# An antibody Fv against a DUF1330 protein

The target, a DUF1330 domain-containing protein from Alphaproteobacteria: MAAYVIIMREESIQDQEALAEYMRRAMESPFNPKMKILAFYGASETTEGKAPDGVVIMEFPTMEDAKEWYDSPHYREARKFRHKAAPNRDIFVEGFVMPTA

The starting heavy-chain and light-chain variable domains: VH: QVQLQQSGAELVRPGTSVKMSCKAAGYTFKDIPIGWIKQRPGHGLEWIGDISPSDDSQNYNEKFKVKATLTADTSSVTAYMQLSSLTSEDSAIYYCTRIQWWIFPYWGQGTLVTVSA VL: DIVMTQSPSSLAMSVGQKVTLSCKSSQSLDSSDDSSYFSAWYQQKPGQSPKMLVYFLPFYWSGVPDRFIGSGSGTDFTLTISSVQAEDLADYFCQQSHDSTSTFGAGTKLELK

The site comprised a target helix bearing Met23, Met27 and Glu28, the following loop with Pro30 and Phe31, and a strand bearing Ile37 and Phe40. Numbering runs sequentially along each chain, rather than by an antibody scheme. All structures and affinity changes came from computer prediction, not from experiment. Each variant was built on and compared with the template, the best design up to that point.

## The edges of the site

The first variant combined heavy-chain Asp31Ile, Ile32Leu and Pro33Asp with light-chain Ser32Arg. The original heavy-chain residues touched target Pro30, Glu28 and Phe31, while the serine hydrogen-bonded to the backbone of target Tyr41 and Asp53. Predicted affinity was lower. No reliable pose emerged, so the cause could not be located.

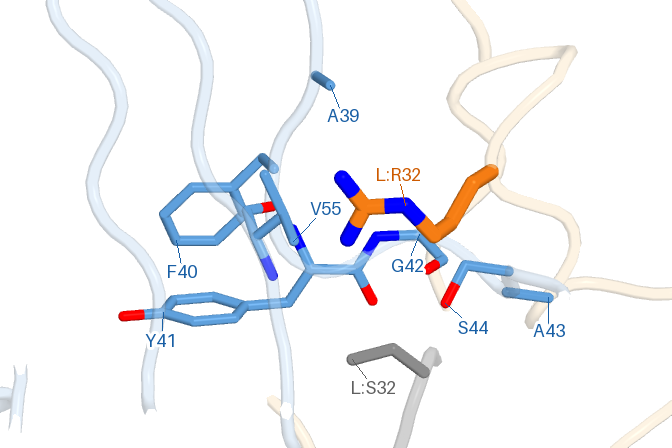
Light-chain Ser32Arg on the template's pose near target Phe40 and Tyr41, with the old side chain gray, the new one orange and the target blue. The close-ups each come from a single predicted structure, whose polar contacts are dashed; the text goes by what most predictions agree on, which may be fewer bonds.

Next came light-chain Ser31Ala, Ser32Tyr, Phe56Leu and Phe59Tyr. The serines lay by target Tyr41, Phe56 covered target Met23 and Phe40, and Phe59 met target Leu19, Ala20 and Met23. This set lowered predicted affinity and left the pose uncertain. Disturbed hydrophobic packing was one possible explanation.

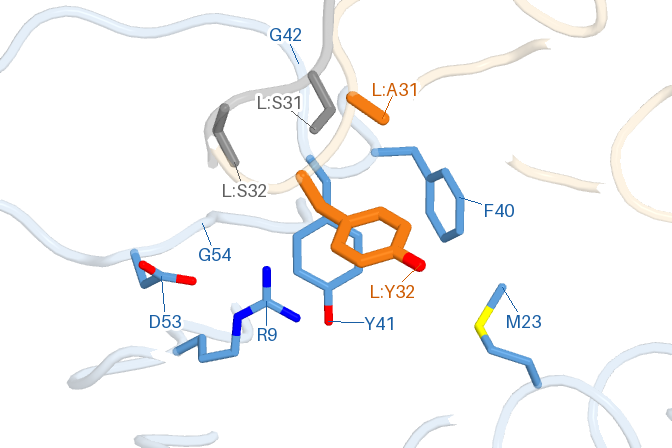
Light-chain Ser32Tyr and Ser31Ala on the template's pose near target Tyr41, Gly42 and Asp53.

Heavy-chain Pro33Asn replaced a ring that rested on target Phe31. Predicted affinity was essentially unchanged, and proline stayed. The asparagine only grazed Phe31, suggesting that this contact contributed little.

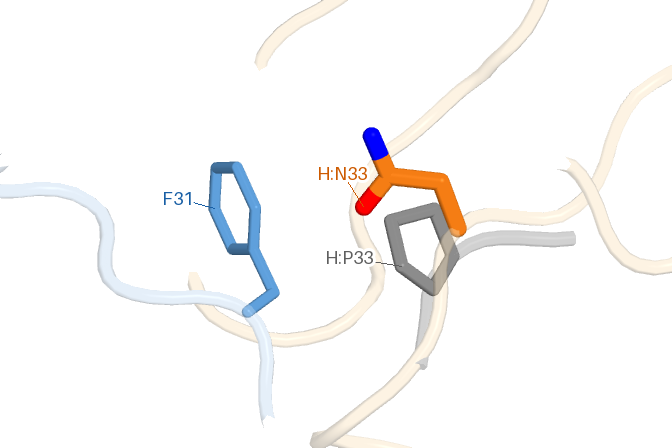
Heavy-chain Pro33Asn beside target Phe31.

Heavy-chain Ser52Thr and Arg98Tyr were joined by light-chain Asp30Glu and Phe38Tyr. Ser52 touched target Phe31, Arg98 bonded to target Glu28 and the Met27 backbone, Asp30 had no steady partner, and Phe38 lay against target Phe40. The variant had lower predicted affinity. Tyr98 reached target Phe31 and Tyr38 hydrogen-bonded to the target backbone from Phe40 to Gly42, but Thr52 lost contact. Removing the arginine's salt bridge was a plausible cost, though it was not tested separately.

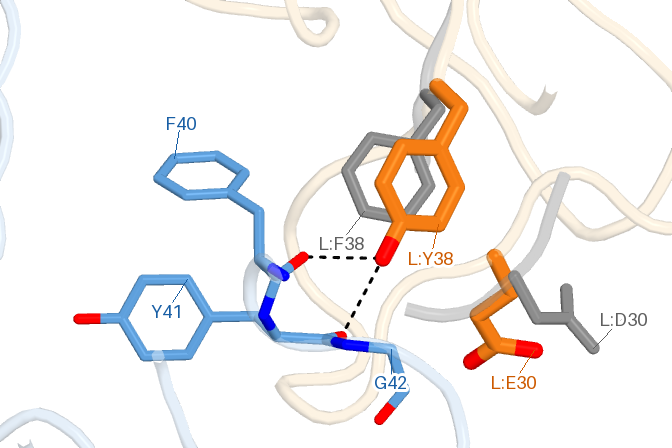
Light-chain Phe38Tyr and Asp30Glu, with target Phe40, Tyr41 and Gly42.

## Aromatic contacts along the helix

Heavy-chain Tyr106His altered a hydrogen-bond partner of target Glu28, while light-chain Phe38Leu removed the ring against target Phe40. Predicted affinity was far lower, with no dependable pose. The shorter histidine may have failed to reach the glutamate, but either mutation could have been responsible.

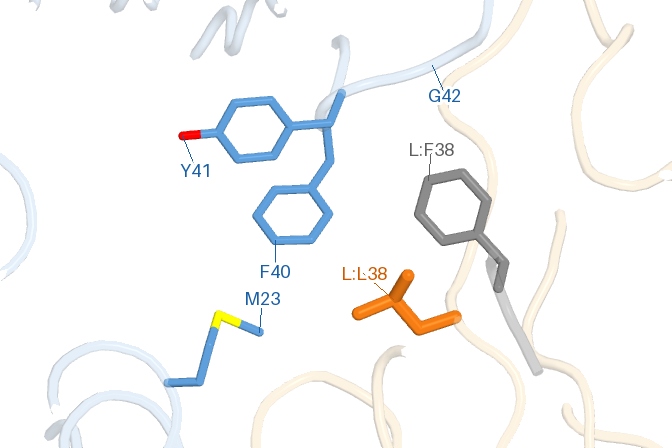
Light-chain Phe38Leu on the template's pose near target Phe40 and Tyr41.

Heavy-chain Pro33Asn, at the contact with target Phe31, returned alongside light-chain Tyr55His, a framework position touching target Met23. The pair gave lower predicted affinity and an unresolved pose. Since Pro33Asn alone had been neutral, the histidine was the likelier cause, perhaps because its smaller, more polar ring suited methionine poorly.

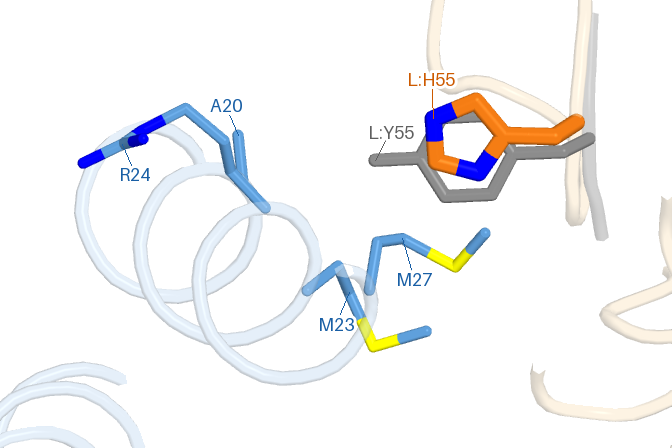
Light-chain Tyr55His near target Met23, Arg24 and Met27.

Heavy-chain Ile32Phe enlarged a CDR-H1 residue lying against target Glu28. Predicted affinity was higher, and this variant became the template. The ring spread across target Glu28, Ser29 and Pro30, probably covering the end of the helix more fully. Heavy-chain Pro105 also reached target Met27, while heavy-chain Trp101 left target Ile37 and Phe40.

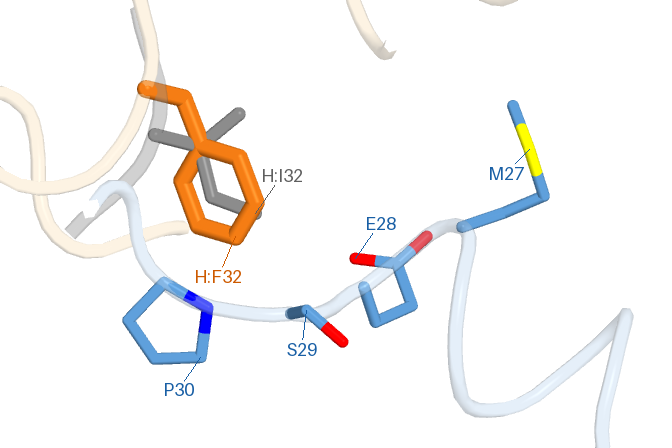
Heavy-chain Ile32Phe beside target Glu28, Ser29 and Pro30.

## CDR-H3 and target Met27

Heavy-chain Ile103Leu, at a contact with target Met27, was paired with light-chain Ser36Val, which had no stable partner. Predicted affinity held about level, so neither was kept. Leucine preserved the Met27 contact, as might be expected of a similar aliphatic residue, and valine found nothing to engage.

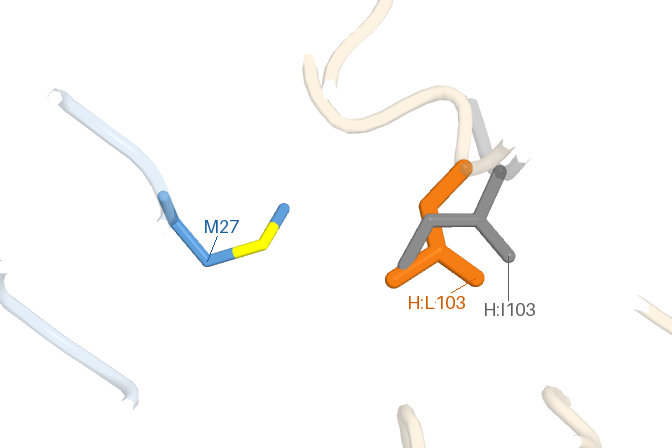
Heavy-chain Ile103Leu beside target Met27.

CDR-H3 then received heavy-chain Gln100Ser, Trp101Phe, Trp102Gly and Ile103Leu. Gln100 hydrogen-bonded to the backbone of target Ala26 and Ser29 and, like Ile103, touched target Met27. Trp101 rested on target Ala26, and Trp102 made no lasting contact. The result was higher predicted affinity, and all four were carried forward.

The pose shifted: Ser100 bonded to the target's Met27 backbone, and Phe101 contacted target Ala26, Met27 and Ile37. Leu103 lost its contact, and light-chain Ser32 released target Tyr41. A less bulky loop may have seated better, but no single mutation could be credited.

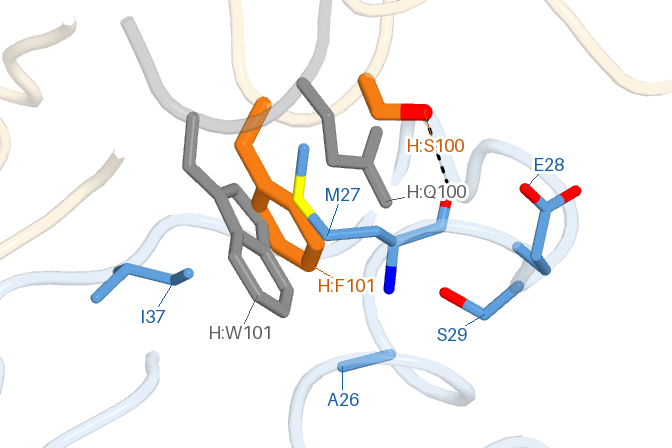
Heavy-chain Trp101Phe and Gln100Ser near target Ala26, Met27 and Ile37.

Heavy-chain Ser100Asn lengthened the residue that both touched and hydrogen-bonded to target Met27. Predicted affinity came out lower. Asparagine added a bond to the target's Ser29 backbone, but neither it nor heavy-chain Phe101 packed against Met27. Close fit apparently mattered more here than additional hydrogen bonding.

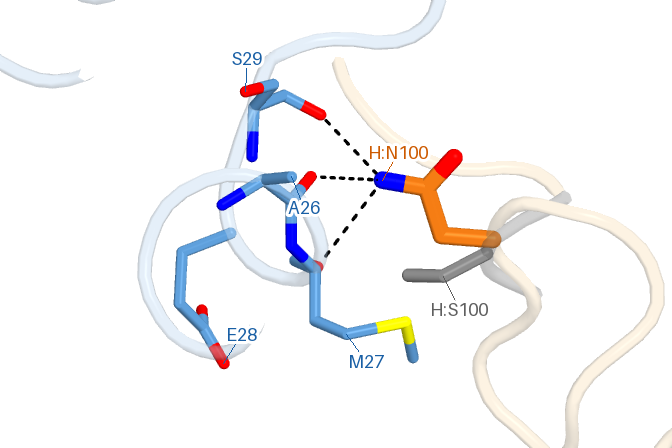
Heavy-chain Ser100Asn near target Met27 and Ser29.

## The light chain across helix and strand

Light-chain Phe56Trp enlarged a ring spanning target Met23, Met27 and Phe40. The modelled affinity was lower. Tryptophan kept Met23 and Phe40 but lost Met27, and heavy-chain Phe101 slipped off target Ala26 and Met27. The larger ring probably disturbed the packing shared by both chains.

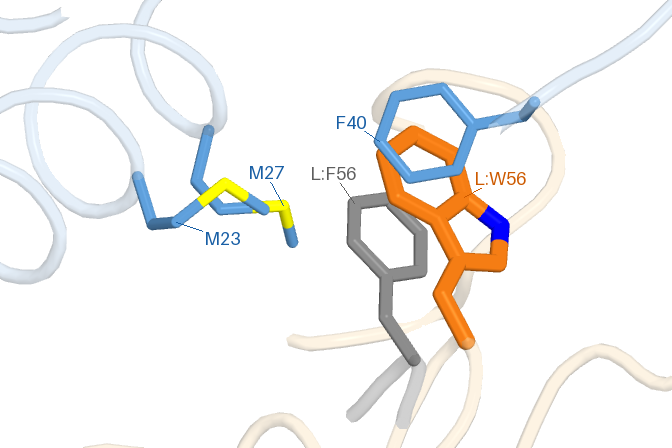
Light-chain Phe56Trp among target Met23, Met27 and Phe40.

Another variant carried heavy-chain Asp31Phe and Pro33Ala with light-chain Tyr55Phe and Phe59Trp. The heavy-chain positions touched target Pro30 and Phe31, Tyr55 met both target methionines, and Phe59 met target Leu19 and Met23. Together they gave lower predicted affinity. Ala33 lost contact, but the other positions kept their partners, with Phe55 adding target Arg24 and Trp59 adding target Ala20. These contacts did not explain the decline.

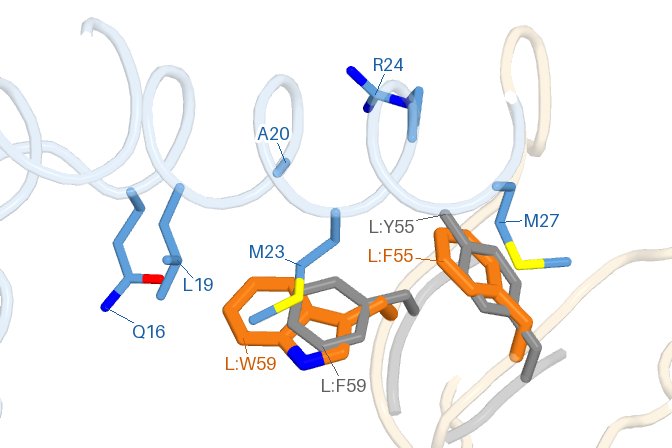
Light-chain Phe59Trp and Tyr55Phe along target Leu19, Met23, Arg24 and Met27.

In CDR-L1, light-chain Ser32Asp changed a residue by then without a steady partner, and Ser36Val changed one that brushed target Ile37. Predicted affinity rose higher, and both entered the template. Asp32 stayed unengaged, while Val36 lay along target Ile37, Leu38, Ala39 and Phe40. Valine suits hydrophobic strand surfaces, and the shifted pose may have brought this one within reach, although the aspartate's contribution was not separated.

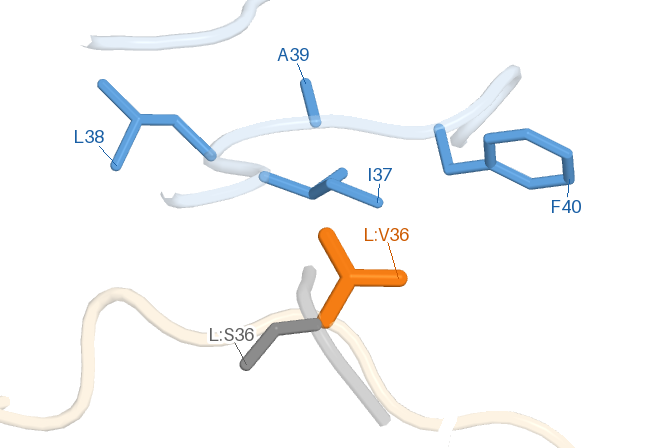
Light-chain Ser36Val along target Ile37, Leu38, Ala39 and Phe40.

Light-chain Phe38Ile removed a ring touching target Ile37 and Phe40. This yielded higher predicted affinity and a new template. Isoleucine itself made no persistent contact, but light-chain Ser35 reached target Lys36 and light-chain Phe59 reached target Phe40. The benefit was probably indirect, with neighbors settling against the strand. The earlier leucine, tested with another mutation on a different template, was not directly comparable.

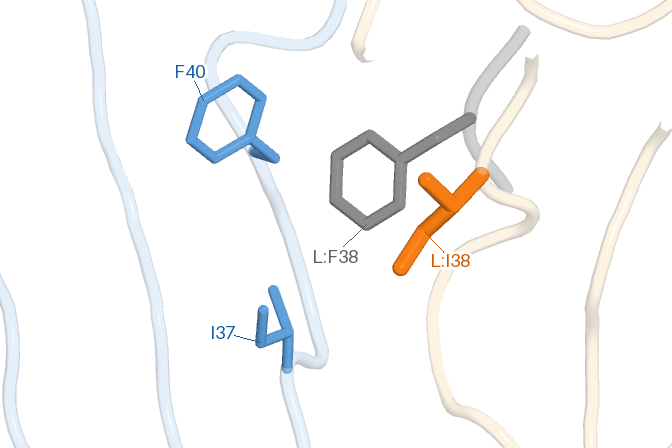
Light-chain Phe38Ile near target Ile37 and Phe40.

## Around target Met27 and Glu28

Heavy-chain Phe32Val and Leu103Pro changed residues touching target Glu28 and Ser29, and target Met27, respectively. Predicted affinity was much lower, and no trustworthy pose remained. Valine gave up the ring's coverage and proline may have distorted CDR-H3, but their effects could not be distinguished.

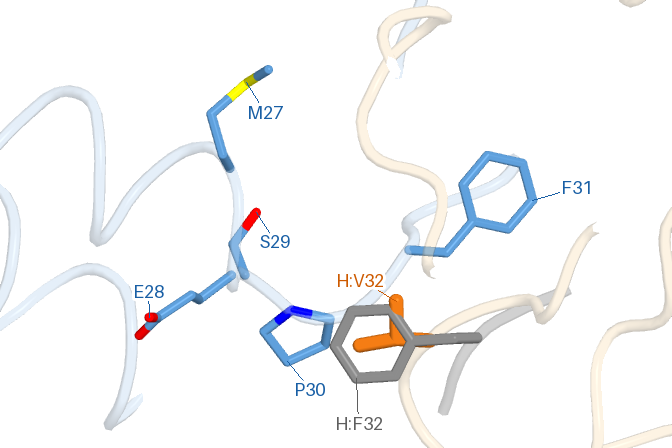
Heavy-chain Phe32Val near target Glu28, Ser29 and Pro30.

Light-chain Tyr55Phe, now alone, removed the hydroxyl from a ring against target Met23 and Met27. The prediction was for far lower affinity. Phenylalanine kept both contacts and added target Arg24, yet heavy-chain Phe101 left target Met27, and light-chain Ser35 and Val36 lost their Lys36 contact and Ile37 backbone bond on the target strand. The hydroxyl may have helped position the interface, although no target hydrogen bond accounted for this.

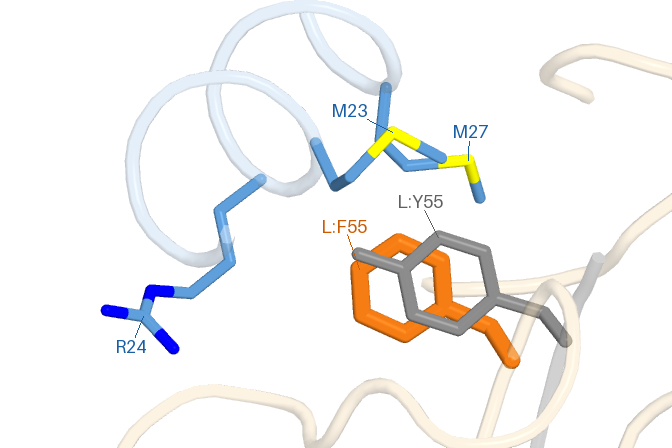
Light-chain Tyr55Phe beside target Met23, Arg24 and Met27.

Heavy-chain Leu103Tyr introduced an aromatic residue where leucine touched target Met27. Predicted affinity ended up far lower. Tyrosine still reached Met27, but the same heavy-chain Phe101 and light-chain Ser35 and Val36 interactions disappeared. Its bulk probably displaced packing that either leucine or isoleucine could accommodate.

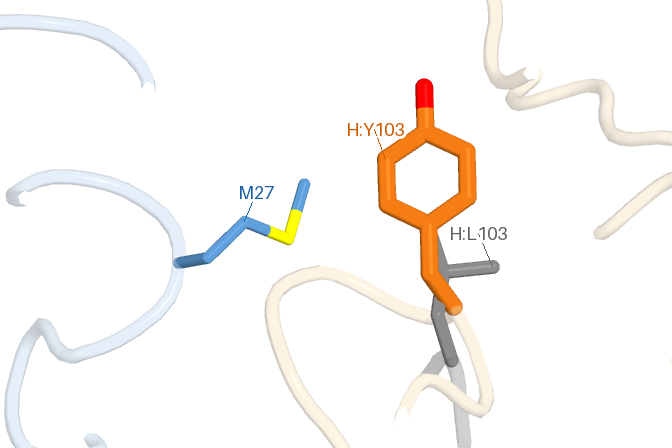
Heavy-chain Leu103Tyr beside target Met27.

## The interface as a whole

The best design overall: VH: QVQLQQSGAELVRPGTSVKMSCKAAGYTFKDFPIGWIKQRPGHGLEWIGDISPSDDSQNYNEKFKVKATLTADTSSVTAYMQLSSLTSEDSAIYYCTRISFGLFPYWGQGTLVTVSA VL: DIVMTQSPSSLAMSVGQKVTLSCKSSQSLDSDDDSVYISAWYQQKPGQSPKMLVYFLPFYWSGVPDRFIGSGSGTDFTLTISSVQAEDLADYFCQQSHDSTSTFGAGTKLELK

It carried heavy-chain Ile32Phe, Gln100Ser, Trp101Phe, Trp102Gly and Ile103Leu, and light-chain Ser32Asp, Ser36Val and Phe38Ile. Its predicted affinity was far higher than the starting design's, and its interface was modelled with confidence.

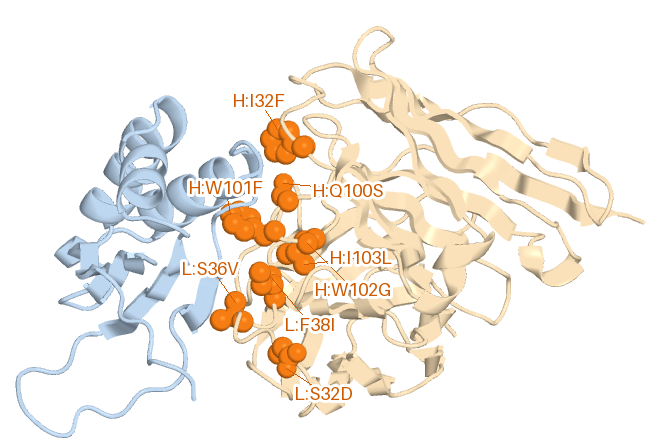
The final complex, with the target pale blue, the binder pale orange and the mutated side chains as orange spheres.

The predictions favored close hydrophobic packing around target Met23 and Met27, supplied by light-chain Tyr55, Phe56, Phe59 and Trp61 and heavy-chain Phe101, Leu103 and Pro105, with a small serine at heavy-chain 100. At target Glu28, they favored an aromatic ring at heavy-chain 32, alongside the retained heavy-chain Arg98 salt bridge and Tyr106 hydrogen bond. Along the target strand, the preferred arrangement had valine at light-chain 36, isoleucine at light-chain 38, and light-chain Asp34 paired with target Lys36.

The predictions argued against added bulk at heavy-chain 100 and 103 or light-chain 56, and against replacing light-chain Tyr55. An extra local contact was a poor trade when packing elsewhere around target Met27 or along the strand was lost.